The target is a PaaI family thioesterase from Eubacteriales.

Target sequence: MKRLNPAHTNALLDMINQAPYFRLLSMEMRELGLGHACLEVDLDKKHHNPFGTVHGGVIASVIDTVTFWAIYGDLEEDSGFTSLDCTVNNLGAINKGRLIAKGKRIKTGRSVCIAEAKVEDESGRLLAFGTSKQMVVRGIQTIDHAIQSLGNPPLPPKFIFEAD

Starting nanobody, numbered sequentially along the chain: QVQLQESGGGLVQAGGSLRLSCAASGTDVELLSVGWYRQAPGKERELVAGIYRGDAIYYADSVKSRFTISRDNAKNTVYLQMNSLKPEDTAVYYCAAYMSKGSPRYYWGQGTQVTVSS

All structures and binding effects described here are predicted by computation, and none has been measured.

## Variant 1: position 58

The first mutation is Y to I at position 58 in CDR2, where the tyrosine rests against the target's loop prolines P156 and P157. It is predicted to be strongly deleterious relative to the starting design, which remains the reference. No reliable binding mode emerges. Aromatic rings stack well on proline, and a short, branched side chain probably cannot cover the same surface.

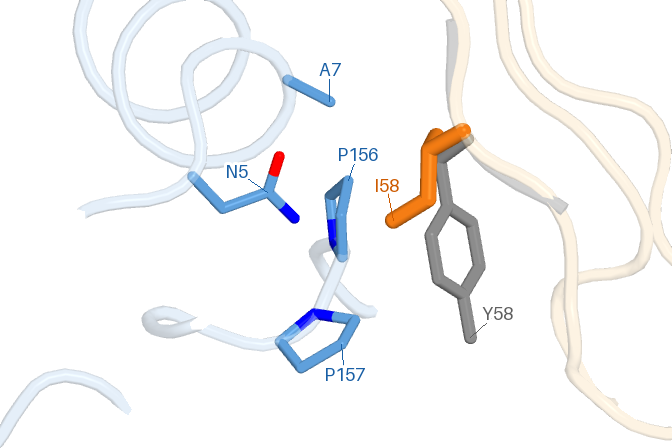
Y to I at position 58, overlaid on the reference pose near target P156 and P157, with the old side chain gray, the new one orange and target residues blue. In every panel, a dashed line is a polar contact in that particular model; the text follows the consensus of the predictions, so the two can differ.

## Variant 2: positions 33 and 106

S to I at position 33 in CDR1 accompanies Y to F at position 106 in CDR3. The serine hydrogen-bonds to target D14, while the tyrosine contacts target Q18, G151 and P153 and bonds to the G151 backbone. The pair is far inferior by the score, and its placement is uncertain. Each mutation removes a bonding hydroxyl, so either could be responsible.

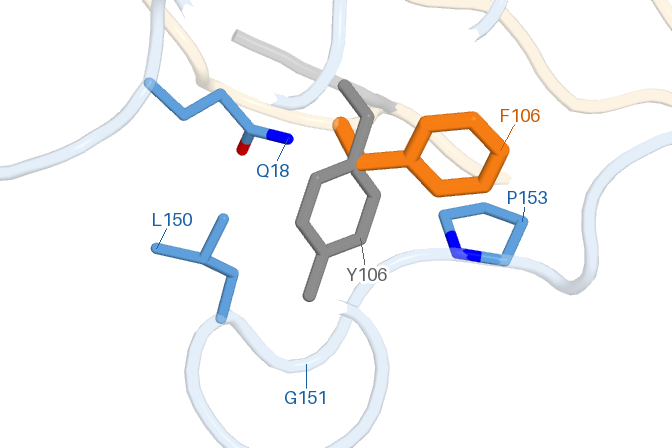
Y to F at position 106, overlaid on the reference pose beside target Q18, G151 and P153.

## Variant 3: positions 53 and 106

This variant combines R to K at position 53 in CDR2 with Y to T at position 106, the tyrosine beside target G151 and P153. The arginine forms a salt bridge with target D14 and bonds through its backbone to target N10. Affinity is expected to fall sharply. The complex cannot be modelled with confidence, and the two effects cannot be separated.

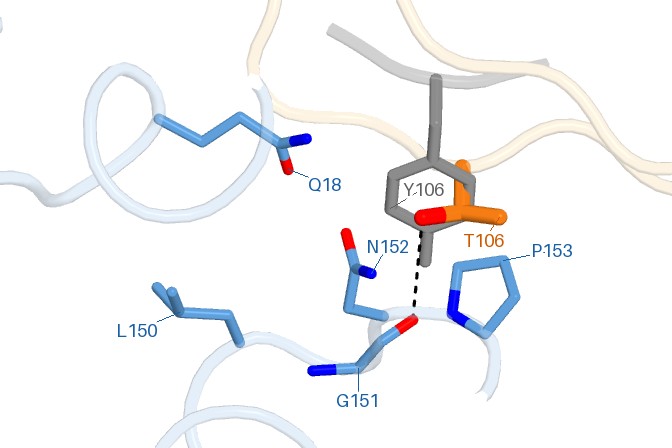
Y to T at position 106, with target Q18, G151 and P153.

## Variant 4: position 96

A to V at position 96 enlarges a CDR3 residue that only grazes target P153. The change is computed to be unfavorable. Valine makes the same marginal contact, so the contacts do not explain the loss.

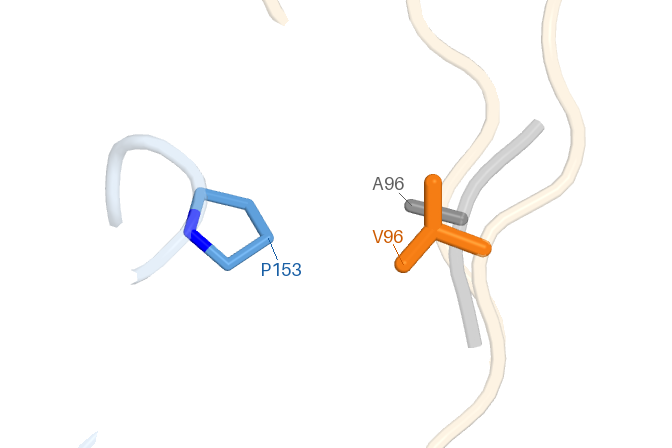
A to V at position 96, beside target P153.

## Variant 5: positions 52 and 105

Y to W at position 52 in CDR2 is paired with R to D at position 105 in CDR3. The tyrosine touches target A7, A11 and P156. The arginine lies against target N17, Q18 and the like-charged R23, and forms a salt bridge with target E28. The combination is predicted to be highly deleterious, leaving no dependable pose. Tryptophan may crowd its site, or aspartate may be repelled by E28.

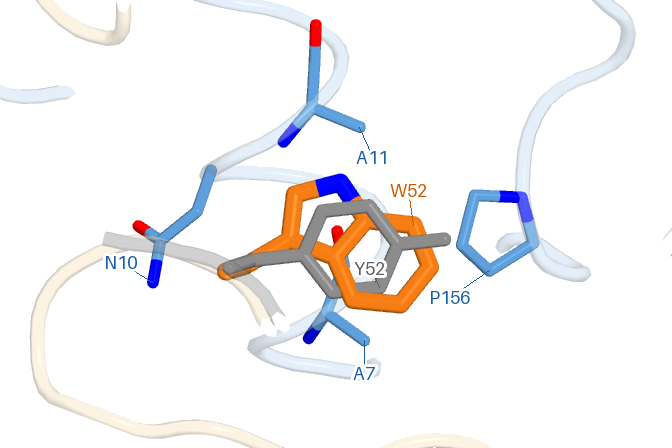
Y to W at position 52, overlaid on the reference pose among target A7, A11 and P156.

## Variant 6: positions 52 and 98

Y to T at position 52 replaces the ring on target A7, A11 and P156. Y to R at position 98 in CDR3 replaces one that touches target D14, N152 and P153 and hydrogen-bonds to N152. The variant is much inferior by the score and has no well-defined placement. Lost packing at position 52 or a poorly accommodated charge at 98 could account for this.

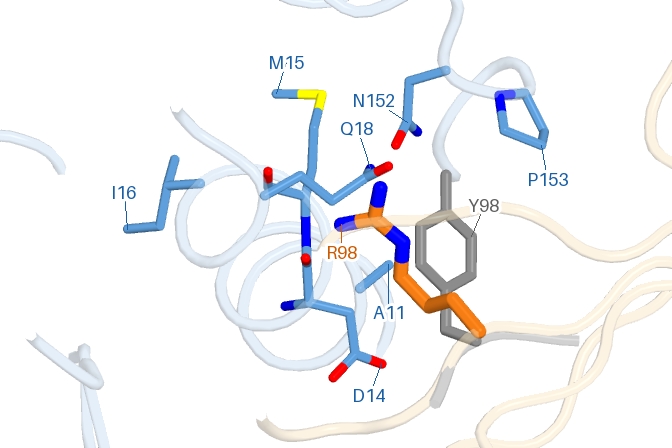
Y to R at position 98, overlaid on the reference pose near target D14, N152 and P153.

## Variant 7: position 98

Y to S at position 98 alone removes the ring spanning target D14, N152 and P153. The mutation is predicted to be neutral and is not retained. Serine touches and hydrogen-bonds to D14, while binder Y106 picks up contact with N152, which may offset the missing ring.

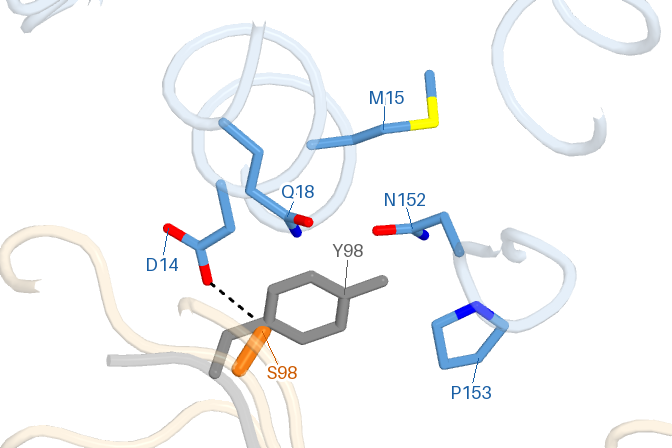
Y to S at position 98, with target D14, N152 and P153.

## Variant 8: position 106

On its own, Y to F at position 106 deletes the hydroxyl from the residue bonded to the backbone of target G151. Affinity is expected to stay about the same, and the reference stands. Phenylalanine keeps only the contact with target P153, so the hydrogen bond appears dispensable. The loss in variant 2 therefore probably involves binder I33, alone or in combination.

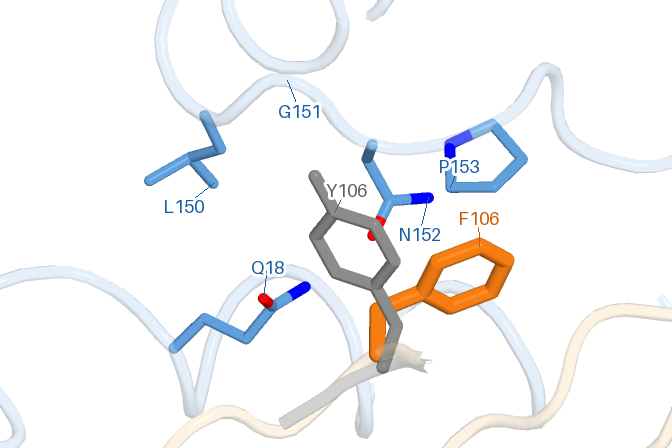
Y to F at position 106, with target Q18, G151 and P153.

## Variant 9: positions 98 and 100

Y to E at position 98, next to target D14, N152 and P153, comes with S to G at position 100, a CDR3 residue that just brushes target E28. Together they are computed to be very unfavorable, with no trustworthy pose. Since serine is tolerated at 98, repulsion between glutamate and D14 is a likelier cause than loss of the ring, although glycine may also loosen the loop.

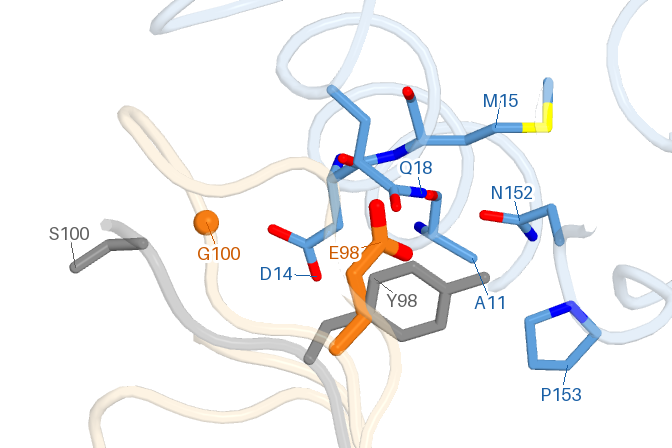
Y to E at position 98 and S to G at position 100, overlaid on the reference pose near target D14, N152 and P153.

## Variant 10: position 56

A to I at position 56 enlarges a CDR2 residue lying on P6 and A7 of the target's helix. The mutation is predicted to be beneficial, and this variant becomes the reference. Isoleucine touches the same residues, plausibly burying more of their nonpolar surface. The interface also adjusts: binder Y52 reaches target N10, and binder Y98 bonds to the backbone of target D14.

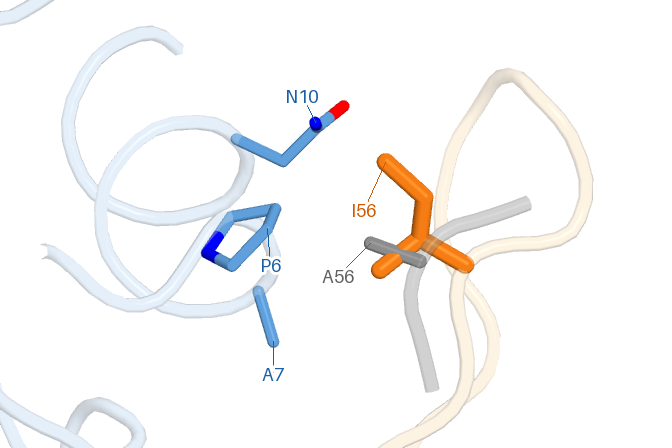
A to I at position 56, against target P6, A7 and N10.

## Variant 11: positions 33, 56 and 106

The mutations are S to Y at position 33, I to V at position 56 and Y to F at position 106. The old residues respectively bond to target D14, cover target P6 and A7, and touch target Q18, N152 and P153. A large reduction in affinity is expected, and no convincing complex forms in the model. Phenylalanine was tolerated earlier, so suspicion falls on bulk at position 33, though valine may contribute.

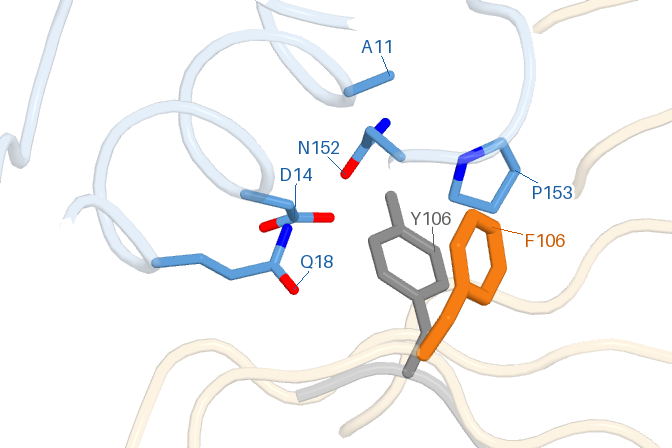
Y to F at position 106, overlaid on the reference pose near target Q18, N152 and P153.

## Variant 12: positions 52 and 98

Y to F at position 52 and Y to F at position 98 each remove a hydroxyl. The first tyrosine contacts target A7, N10, A11 and P156; the second contacts target D14 and Q18 and bonds to the D14 backbone. The variant is inferior by the score. Binder F52 keeps only A11 and P156, F98 loses the hydrogen bond, and framework Y37 loses its bond to the backbone of target P154. At least one hydroxyl may help to seat the binder.

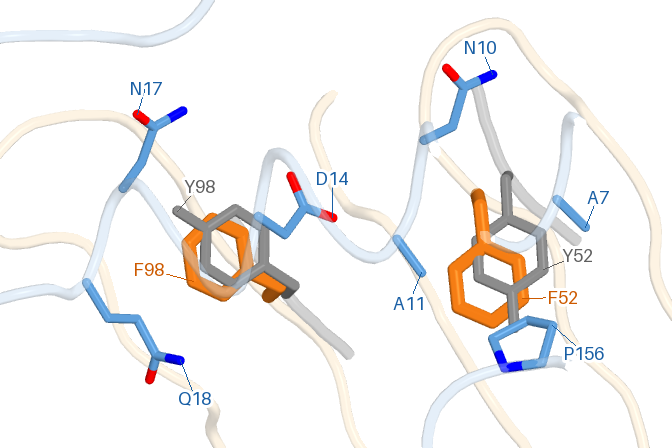
Y to F at positions 52 and 98, with target N10, A11, D14, Q18 and P156.

## Variant 13: position 53

R to K at position 53 is now made singly, replacing the arginine that pairs with target D14 and bonds to the backbone of target N10. It is computed to be unfavorable. Lysine merely skims N10 and forms no salt bridge, and the bond from binder Y37 to target P154 disappears. Positive charge alone seems insufficient without arginine's reach and multiple hydrogen-bond donors.

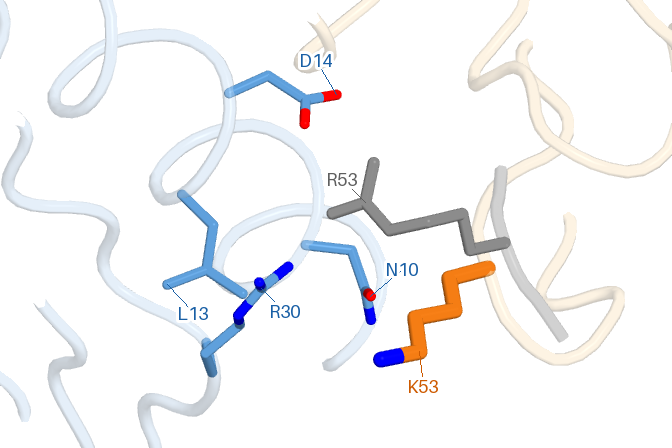
R to K at position 53, near target N10, L13 and D14.

## Variant 14: positions 99 and 105

Both M to G at position 99 and R to S at position 105 shorten CDR3 side chains. The methionine has no consistent target contact, and the arginine now scarcely meets target Q18. The pair is expected to enhance affinity and is carried into the new reference. Binder S105 packs against Q18 and hydrogen-bonds to it, while G99 lightly touches target D14 and Q18. Shedding underused side chains may let the loop settle against the helix, though neither mutation can be credited alone.

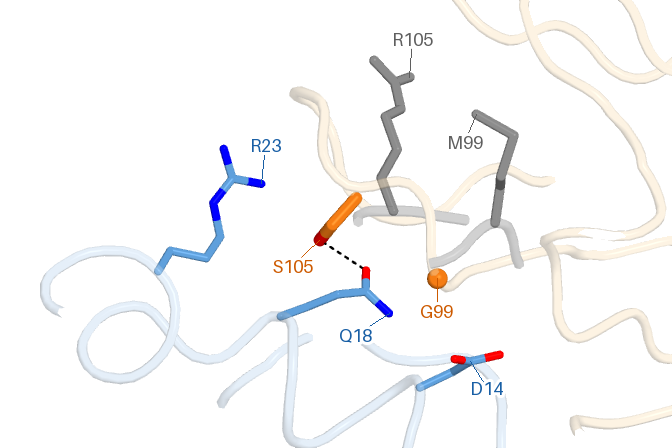
R to S at position 105 and M to G at position 99, with target D14, Q18 and R23.

## Variant 15: positions 33, 105 and 106

This variant carries S to N at position 33, S to G at position 105 and Y to T at position 106. The serines bond to target D14 and Q18 respectively, and the tyrosine lies on target G151 and P153. It is superior by the score and becomes the reference with all three mutations.

Binder N33 keeps a bond to D14, G105 hardly touches Q18, and T106 retains P153. Binder S100 gains a bond to D14, and binder R53 adds a salt bridge to target E28, while nearing the like-charged R30. The gain may come from this wider polar network. Threonine is evidently acceptable at 106 here, which points toward lysine as a liability in variant 3.

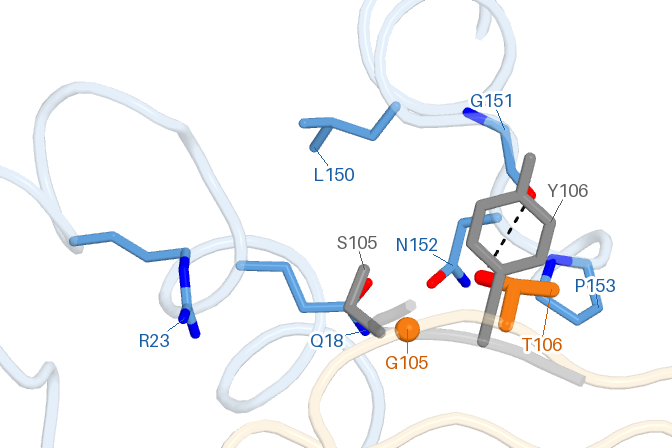
Y to T at position 106 and S to G at position 105, with target Q18, G151 and P153.

## Variant 16: position 58

Y to W at position 58 enlarges the ring on target P156 and P157. The predicted effect is neutral, so tyrosine stays. Tryptophan keeps both prolines and adds target A7, suggesting that either aromatic ring suffices.

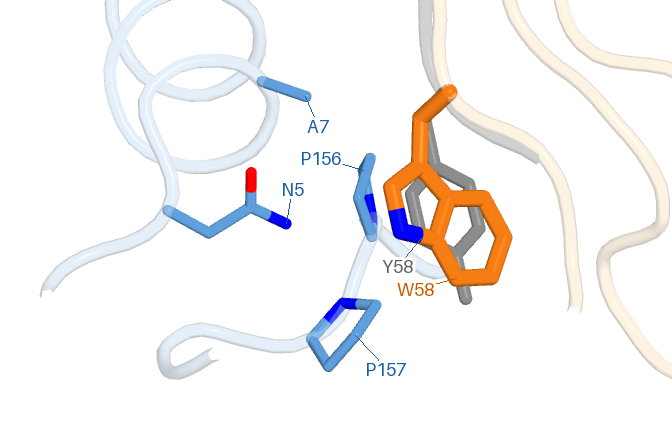
Y to W at position 58, with target A7, P156 and P157.

## Variant 17: position 58

Y to M at position 58 puts a flexible chain in place of the ring on target P156 and P157. This is computed to be strongly unfavorable. Methionine holds only P157, and binder R53 loses its interactions with target L13 and E28. Together with the isoleucine and tryptophan results, this implies that the prolines need a flat aromatic face rather than hydrophobicity alone.

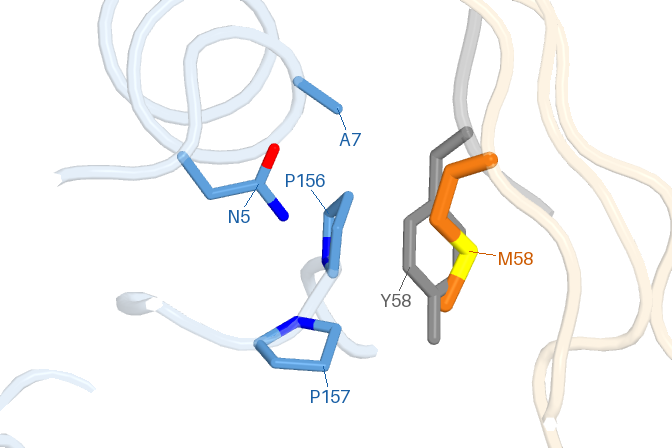
Y to M at position 58, with target P156 and P157.

## Variant 18: positions 53 and 98

R to E at position 53 is combined with Y to D at position 98. The arginine bridges target D14 and E28, while the tyrosine touches target D14, M15, N152 and P153 and bonds to the backbone of target A11. Affinity is expected to drop steeply, and no secure pose is found. Both new carboxylates would lie near D14, making repulsion a likely cause.

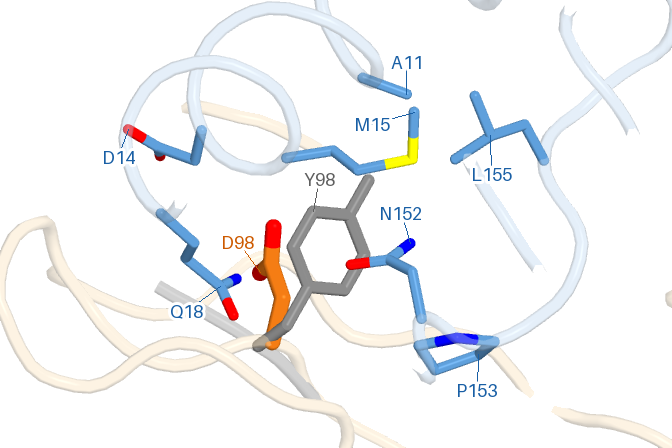
Y to D at position 98, overlaid on the reference pose near target A11, D14, M15 and P153.

## What the predictions favor

The best design is variant 15, which is far superior to the start by the score and has a confidently modelled interface. It differs from the start in carrying N33, I56, G99, G105 and T106.

Final sequence: QVQLQESGGGLVQAGGSLRLSCAASGTDVELLNVGWYRQAPGKERELVAGIYRGDIIYYADSVKSRFTISRDNAKNTVYLQMNSLKPEDTAVYYCAAYGSKGSPGTYWGQGTQVTVSS

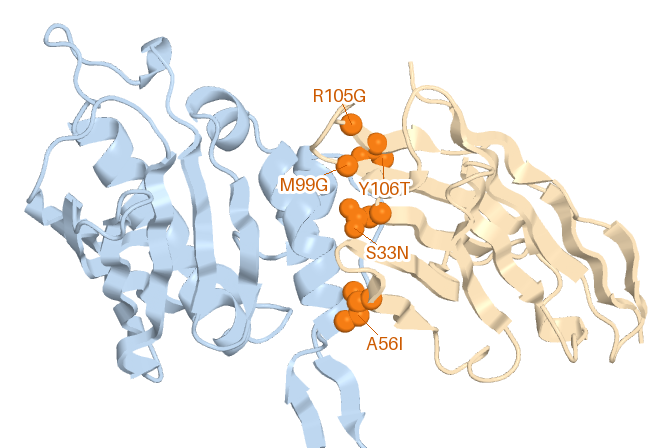
The final complex, with the target pale blue, the binder pale orange and side chains that differ from the start as orange spheres.

On the target's proline-rich loop, the predictions favor aromatic and nonpolar cover. Binder position 58 needs tyrosine or tryptophan over P156 and P157, and Y52 spans target A11 and P156. Framework Y37, L47 and W108 also rest on this loop, though they were never varied.

Along the target's helix, the predictions favor isoleucine at binder position 56 against A7, and polar partners around D14: arginine at 53, a small hydrogen-bonding residue at 33, and serine at 100. Tyrosine and serine both serve at 98, and small residues at 99, 105 and 106 do well in combination.

The changes to avoid are isoleucine or methionine at binder position 58, lysine at 53 and valine at 96. Bulk at 33, replacement of Y52 and acidic side chains near target D14 or E28 also appear unfavorable, although that evidence comes only from combined mutations.